# Substitutions in a minibinder against viral FLICE protein

The target was viral FLICE protein from human herpesvirus 8.

Target sequence: MATYEVLCEVARKLGTDDREVVLFLLNVFIPQPTLAQLIGALRALKEEGRLTFPLLAECLFRAGRRDLLRDLLHLDPRFLERHLAGTMSYFSPYQLTVLHVDGELCARDIRSLIFLSKDTIGSRSTPQTFLHWVYCMENLDLLGPTDVDALMSMLRSLSRVDLQRQVQTLMGLHLSGPSHSQHYRHTP

Starting binder sequence: MSKKYTEEEKEEILDEALKNFKELLEALKKKQPMTPREELDLLKEQIRGRFDEDPELAEDLIDILRNR

All structures and changes in binding were computed predictions, not measurements.

## The second helix and the interface edges

Variant 1 combined the binder substitutions L42F and D52E and was predicted to bind far worse than the start. L42, in helix 2, had rested against target F79, while loop residue D52 had formed salt bridges with target R70 and R78. No reliable pose emerged, so the effects of the bulkier ring and the longer acid could not be separated.

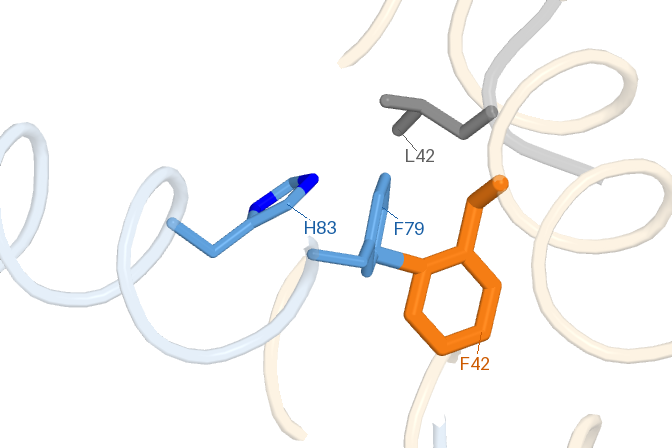
L42F beside target F79 and H83, with the old side chain gray, the new one orange and target residues blue. These views use one predicted model apiece and draw its polar contacts as dashes; the text goes by what most predictions agree on, which may be fewer bonds.

Variant 2, K31R with E45Y, came out far behind the start in the prediction. K31, in helix 1, had hydrogen-bonded to the backbone of target M88. E45, in helix 2, had paired with target R82 and hydrogen-bonded to H83. Tyrosine cannot keep that salt bridge, a possible cause, but the new complex was too uncertain to tell.

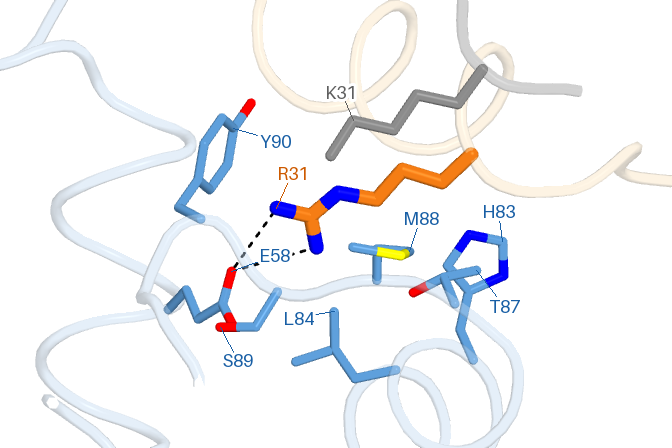
K31R near target T87, M88 and Y90.

Variant 3 paired A17T with L42F and scored far below the start. A17, in helix 1, had only grazed target H74, and the altered binder could not be placed with confidence. The recurrence of L42F suggested that a ring fitted poorly beside target F79, though it was never tested alone.

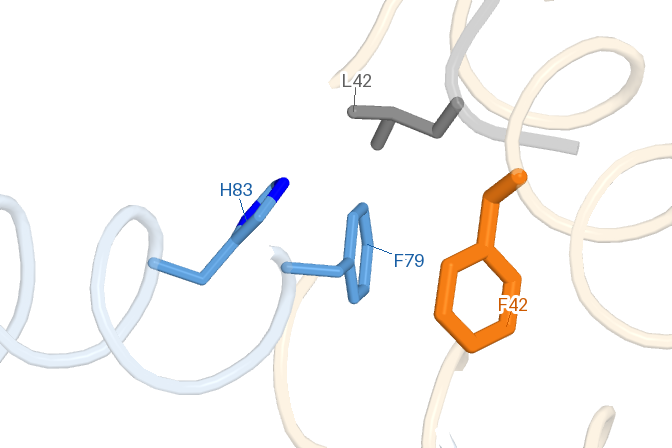
L42F with target F79 and H83.

Variant 4 carried only Q46M, and the modelled interaction got much weaker. Q46, in helix 2, had hydrogen-bonded to the backbone of target H74 and D76. Methionine is similar in size but lacks the amide, so it probably left those backbone groups without a partner. No dependable pose remained.

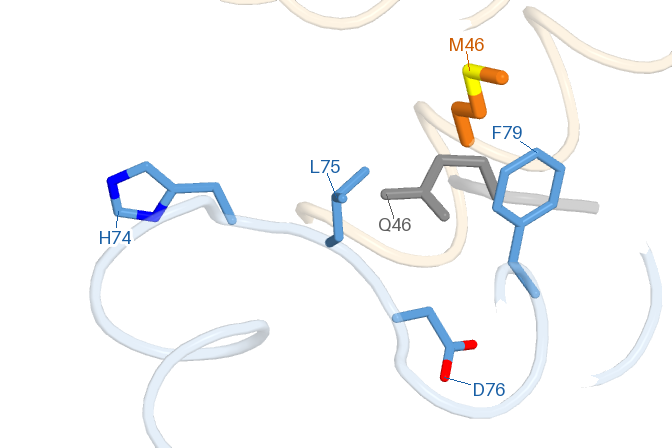
Q46M beside target H74, L75 and D76.

Variant 5, E23Q with Q46N, was predicted to bind better and replaced the start as the running best. N46 kept the backbone bonds to target H74 and D76 while giving up packing against L75 and D76. Together with the methionine result, this suggested that the amide was what mattered here. Q23, in helix 1, retained the contacts with target M1 and F53. Elsewhere, binder E53 gained a salt bridge to target R70 and binder N20 settled against target L73, while binder E45 lost its bond to target H83. Neither substitution could be credited alone.

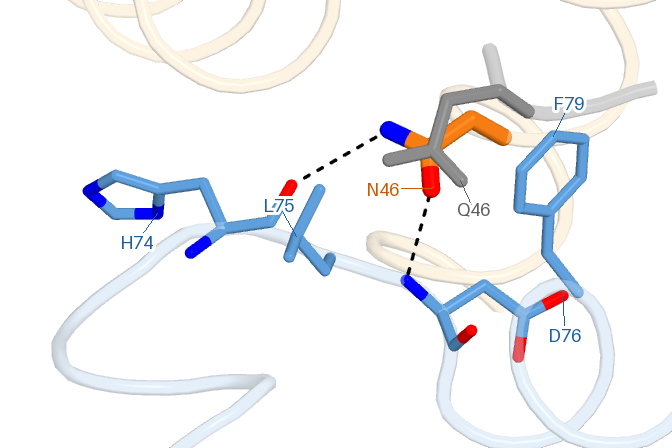
Q46N beside target H74, L75 and D76.

Variant 6 introduced N20K, K31F and D52T and was far inferior to the running best by the score. N20, in helix 1, had touched target F53 and bonded to the backbone of L73. K31 had lain against target M88, and D52 had paired with target R70 and R78. Losing the polar contacts may have hurt, but there was no trustworthy pose to check.

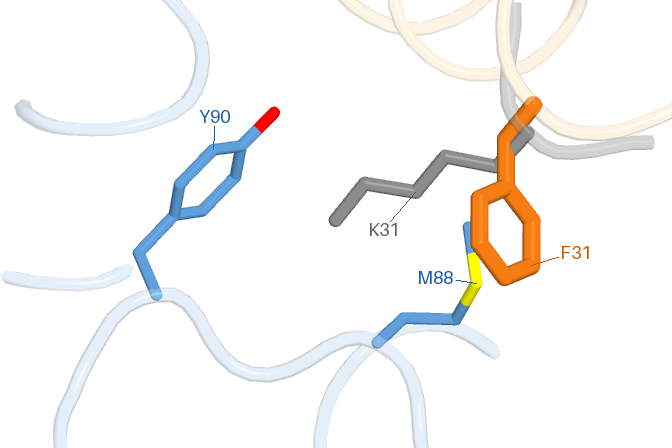
K31F near target M88 and Y90, with the variant laid onto the earlier design's pose.

With L24T, K31R and R50L, variant 7 came out far behind in the prediction. L24, in helix 1, had nestled against target P54, F79 and L80, whereas threonine only skimmed that area. R31 still touched target M88. In helix 2, L50 kept a backbone bond to target R70 and packing against H74 and L75, but lost arginine's other contacts. The salt bridge from binder E53 to target R70 also vanished. Poorer hydrophobic packing was one plausible cause among several.

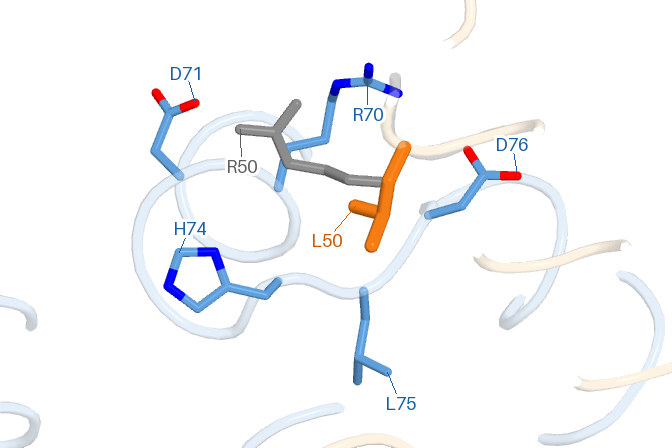
R50L among target R70, H74 and L75.

## The first helix and the following loop

Variant 8, E16K with L28Y, was predicted to bind far worse. Binder position 16 touched target H74 with either charge. L28 had contacted target F79, H83 and M88, but tyrosine kept only H83, suggesting that the larger, polar ring fitted badly. Binder L24 gained target L75, while binder E45 and E53 lost their contacts with target F79 and R70, respectively.

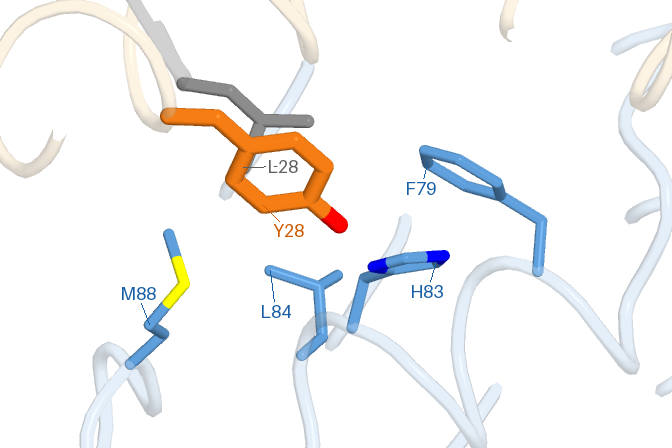
L28Y near target F79, H83 and M88.

Variant 9, T35D, scored about level with the running best and was not kept. Neither side chain at this loop position made lasting contact with the target, which probably explained the tolerance. Binder Q23 gained packing against target M1 without evident benefit.

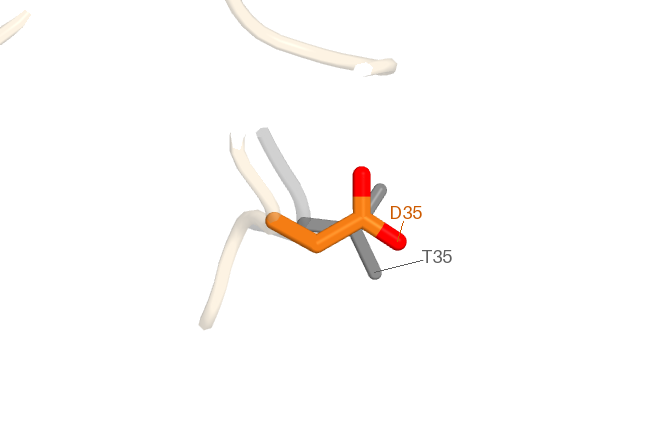
T35D, with no target residue near enough to be drawn.

In variant 10, L28K alone made the modelled interaction much weaker. A charged side chain replaced the leucine lying against target F79, H83 and M88, and no credible pose was found. Like the tyrosine variant, this pointed to a preference for a compact, nonpolar residue.

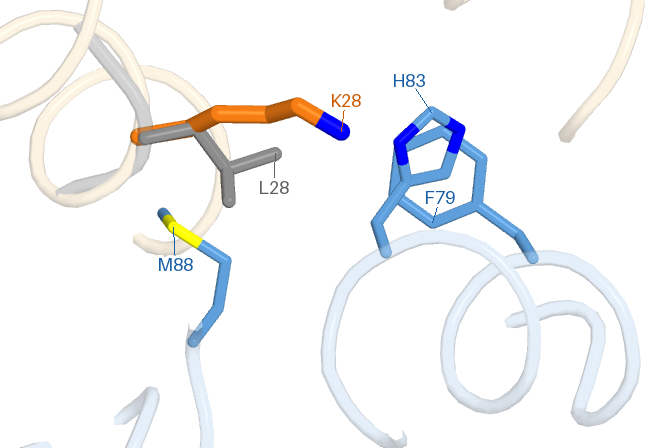
L28K near target F79, H83 and M88, overlaid on the earlier design's pose.

Variant 11 isolated L24T and scored far below the running best. Leucine's packing against target P54, F79 and L80 dwindled to glancing contact. Threonine is shorter and more polar, and apparently could not fill this hydrophobic patch. This substitution could therefore have been enough to account for variant 7.

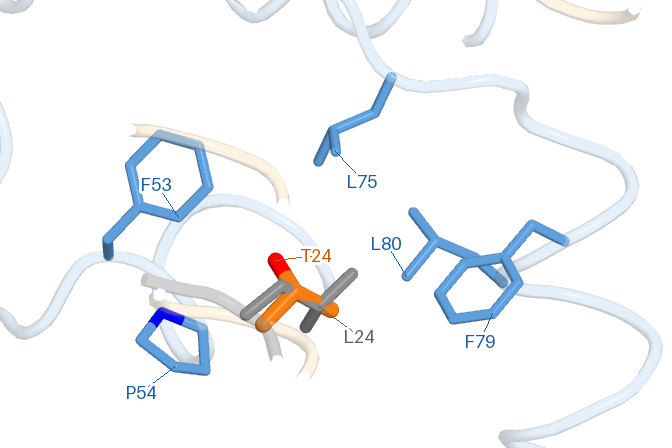
L24T facing target F53, P54, L75, F79 and L80.

Variant 12 combined L24K, L42F and D52N and was far inferior by the score. It put a charge where leucine had met target P54, F79 and L80, added bulk beside F79, and removed the acid paired with target R70 and R78. Any of these could have contributed, and the pose was too uncertain to distinguish them.

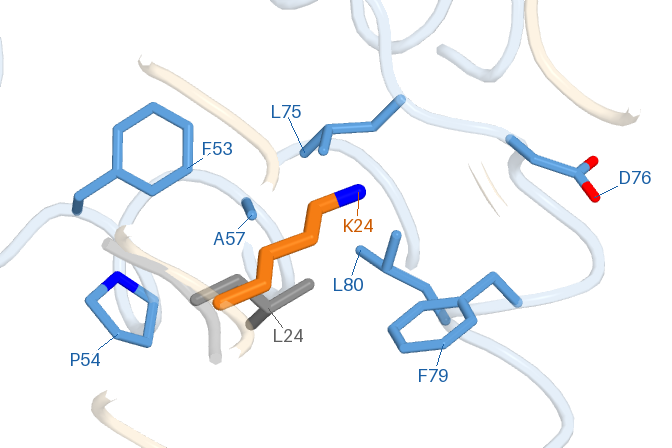
L24K near target P54, F79 and L80, superimposed on the earlier design's pose.

Variant 13, N20E with Q23K, was predicted to bind far worse. Both amides had lain against target F53, with N20 bonding to the backbone of target L73 and Q23 to that of target M1. Glutamate cannot donate a hydrogen bond as asparagine does, which offered a possible explanation, although the new contacts could not be reliably modelled.

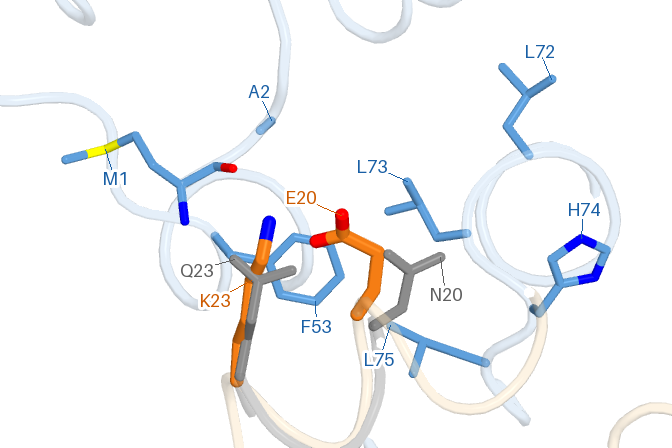
N20E and Q23K near target M1, F53 and L73, laid onto the earlier design's pose.

## Around target R70 and H74

Variant 14, R50S, came out ahead in the prediction and became the running best. Arginine had hydrogen-bonded to target R70 and H74, but had also held its positive charge close to that of R70. Serine lost those bonds and kept the packing against target H74 and L75. Binder A17 and F51 gained contact with target H74, while binder E45 lost target F79 and binder G49 lost a backbone bond to target R70. Relief of repulsion and crowding plausibly outweighed the losses. R50L had also removed the charge, but L24T could have masked any benefit.

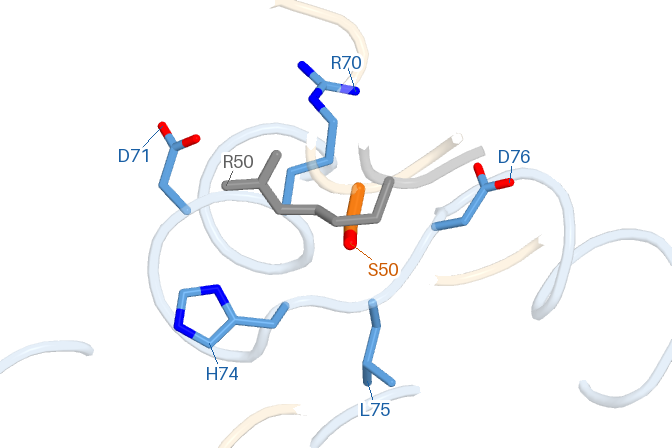
R50S among target R70, H74 and L75.

## Around target P54, F79 and Y90

Variant 15 brought A27E, M34V and L43I, and the modelled interaction got stronger, so all three were carried forward. E27, in helix 1, kept alanine's contact with target P54 and reached far enough to hydrogen-bond to Y90. Binder K31 also gained packing against target T87. Binder positions 34, in the loop, and 43, in helix 2, had no persistent target contact before or after. The new hydrogen bond was the most visible explanation, but no variant isolated it.

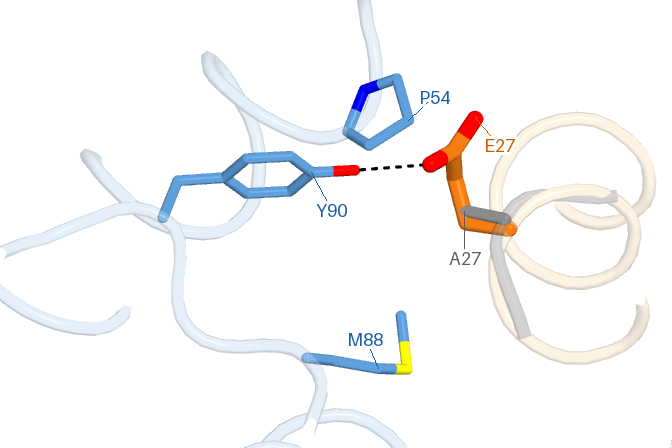
A27E with target P54, M88 and Y90.

Variant 16, with F21M, L24I and K31E, scored below the running best and was dropped. In helix 1, M21 kept target F79 but lost L75, and I24 traded target L80 for F53. Binder L28 also lost target F79. E31 still touched target T87 but exchanged a bond to its backbone for a salt bridge with target R185. Looser hydrophobic packing may have cost more than that salt bridge returned.

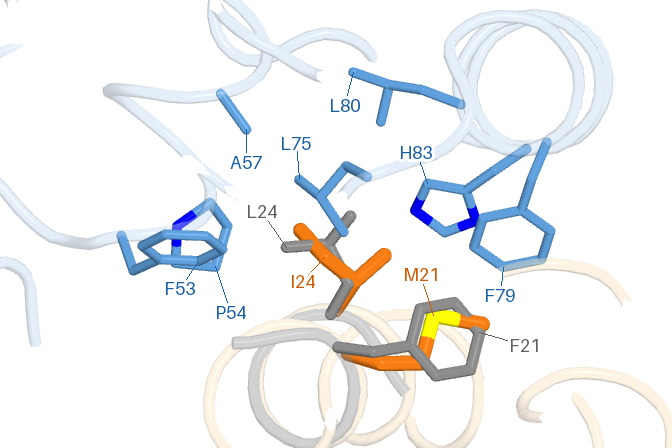
L24I and F21M near target F53, L75, F79 and L80.

## The whole interface

The best design was variant 15, carrying E23Q, A27E, M34V, L43I, Q46N and R50S. It was predicted to bind far better than the start, with a confidently modelled interface.

Final binder sequence: MSKKYTEEEKEEILDEALKNFKQLLEELKKKQPVTPREELDLIKENIRGSFDEDPELAEDLIDILRNR

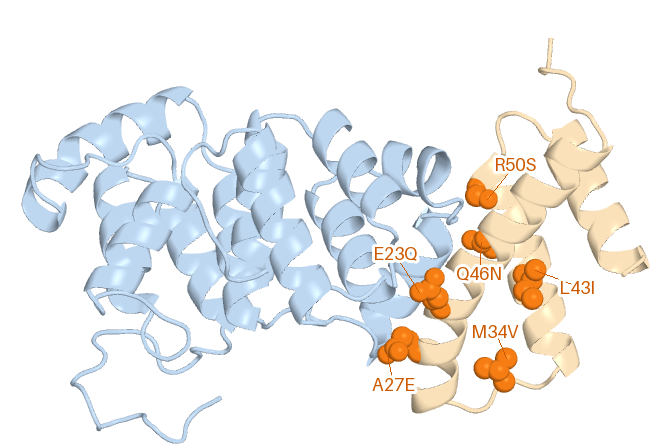
The final complex, with the target pale blue, the binder pale orange and side chains that differ from the start as orange spheres.

The predictions favored a nonpolar face on helix 1, with binder F21, L24 and L28 covering the target patch around P54, L75, F79 and L80. Around it they favored hydrogen-bonding side chains: binder N20, Q23 and N46 meeting the target backbone, and E27 reaching target Y90. At binder position 50, near target R70, small neutral serine was preferred to arginine.

The clearest things to avoid, each tested alone, were threonine at binder position 24, lysine at 28 and methionine in place of the amide at 46. Variants with L42F or substitutions at binder N20, K31 or D52 were also predicted to bind worse, but those changes only appeared in combinations, so their individual costs remained uncertain.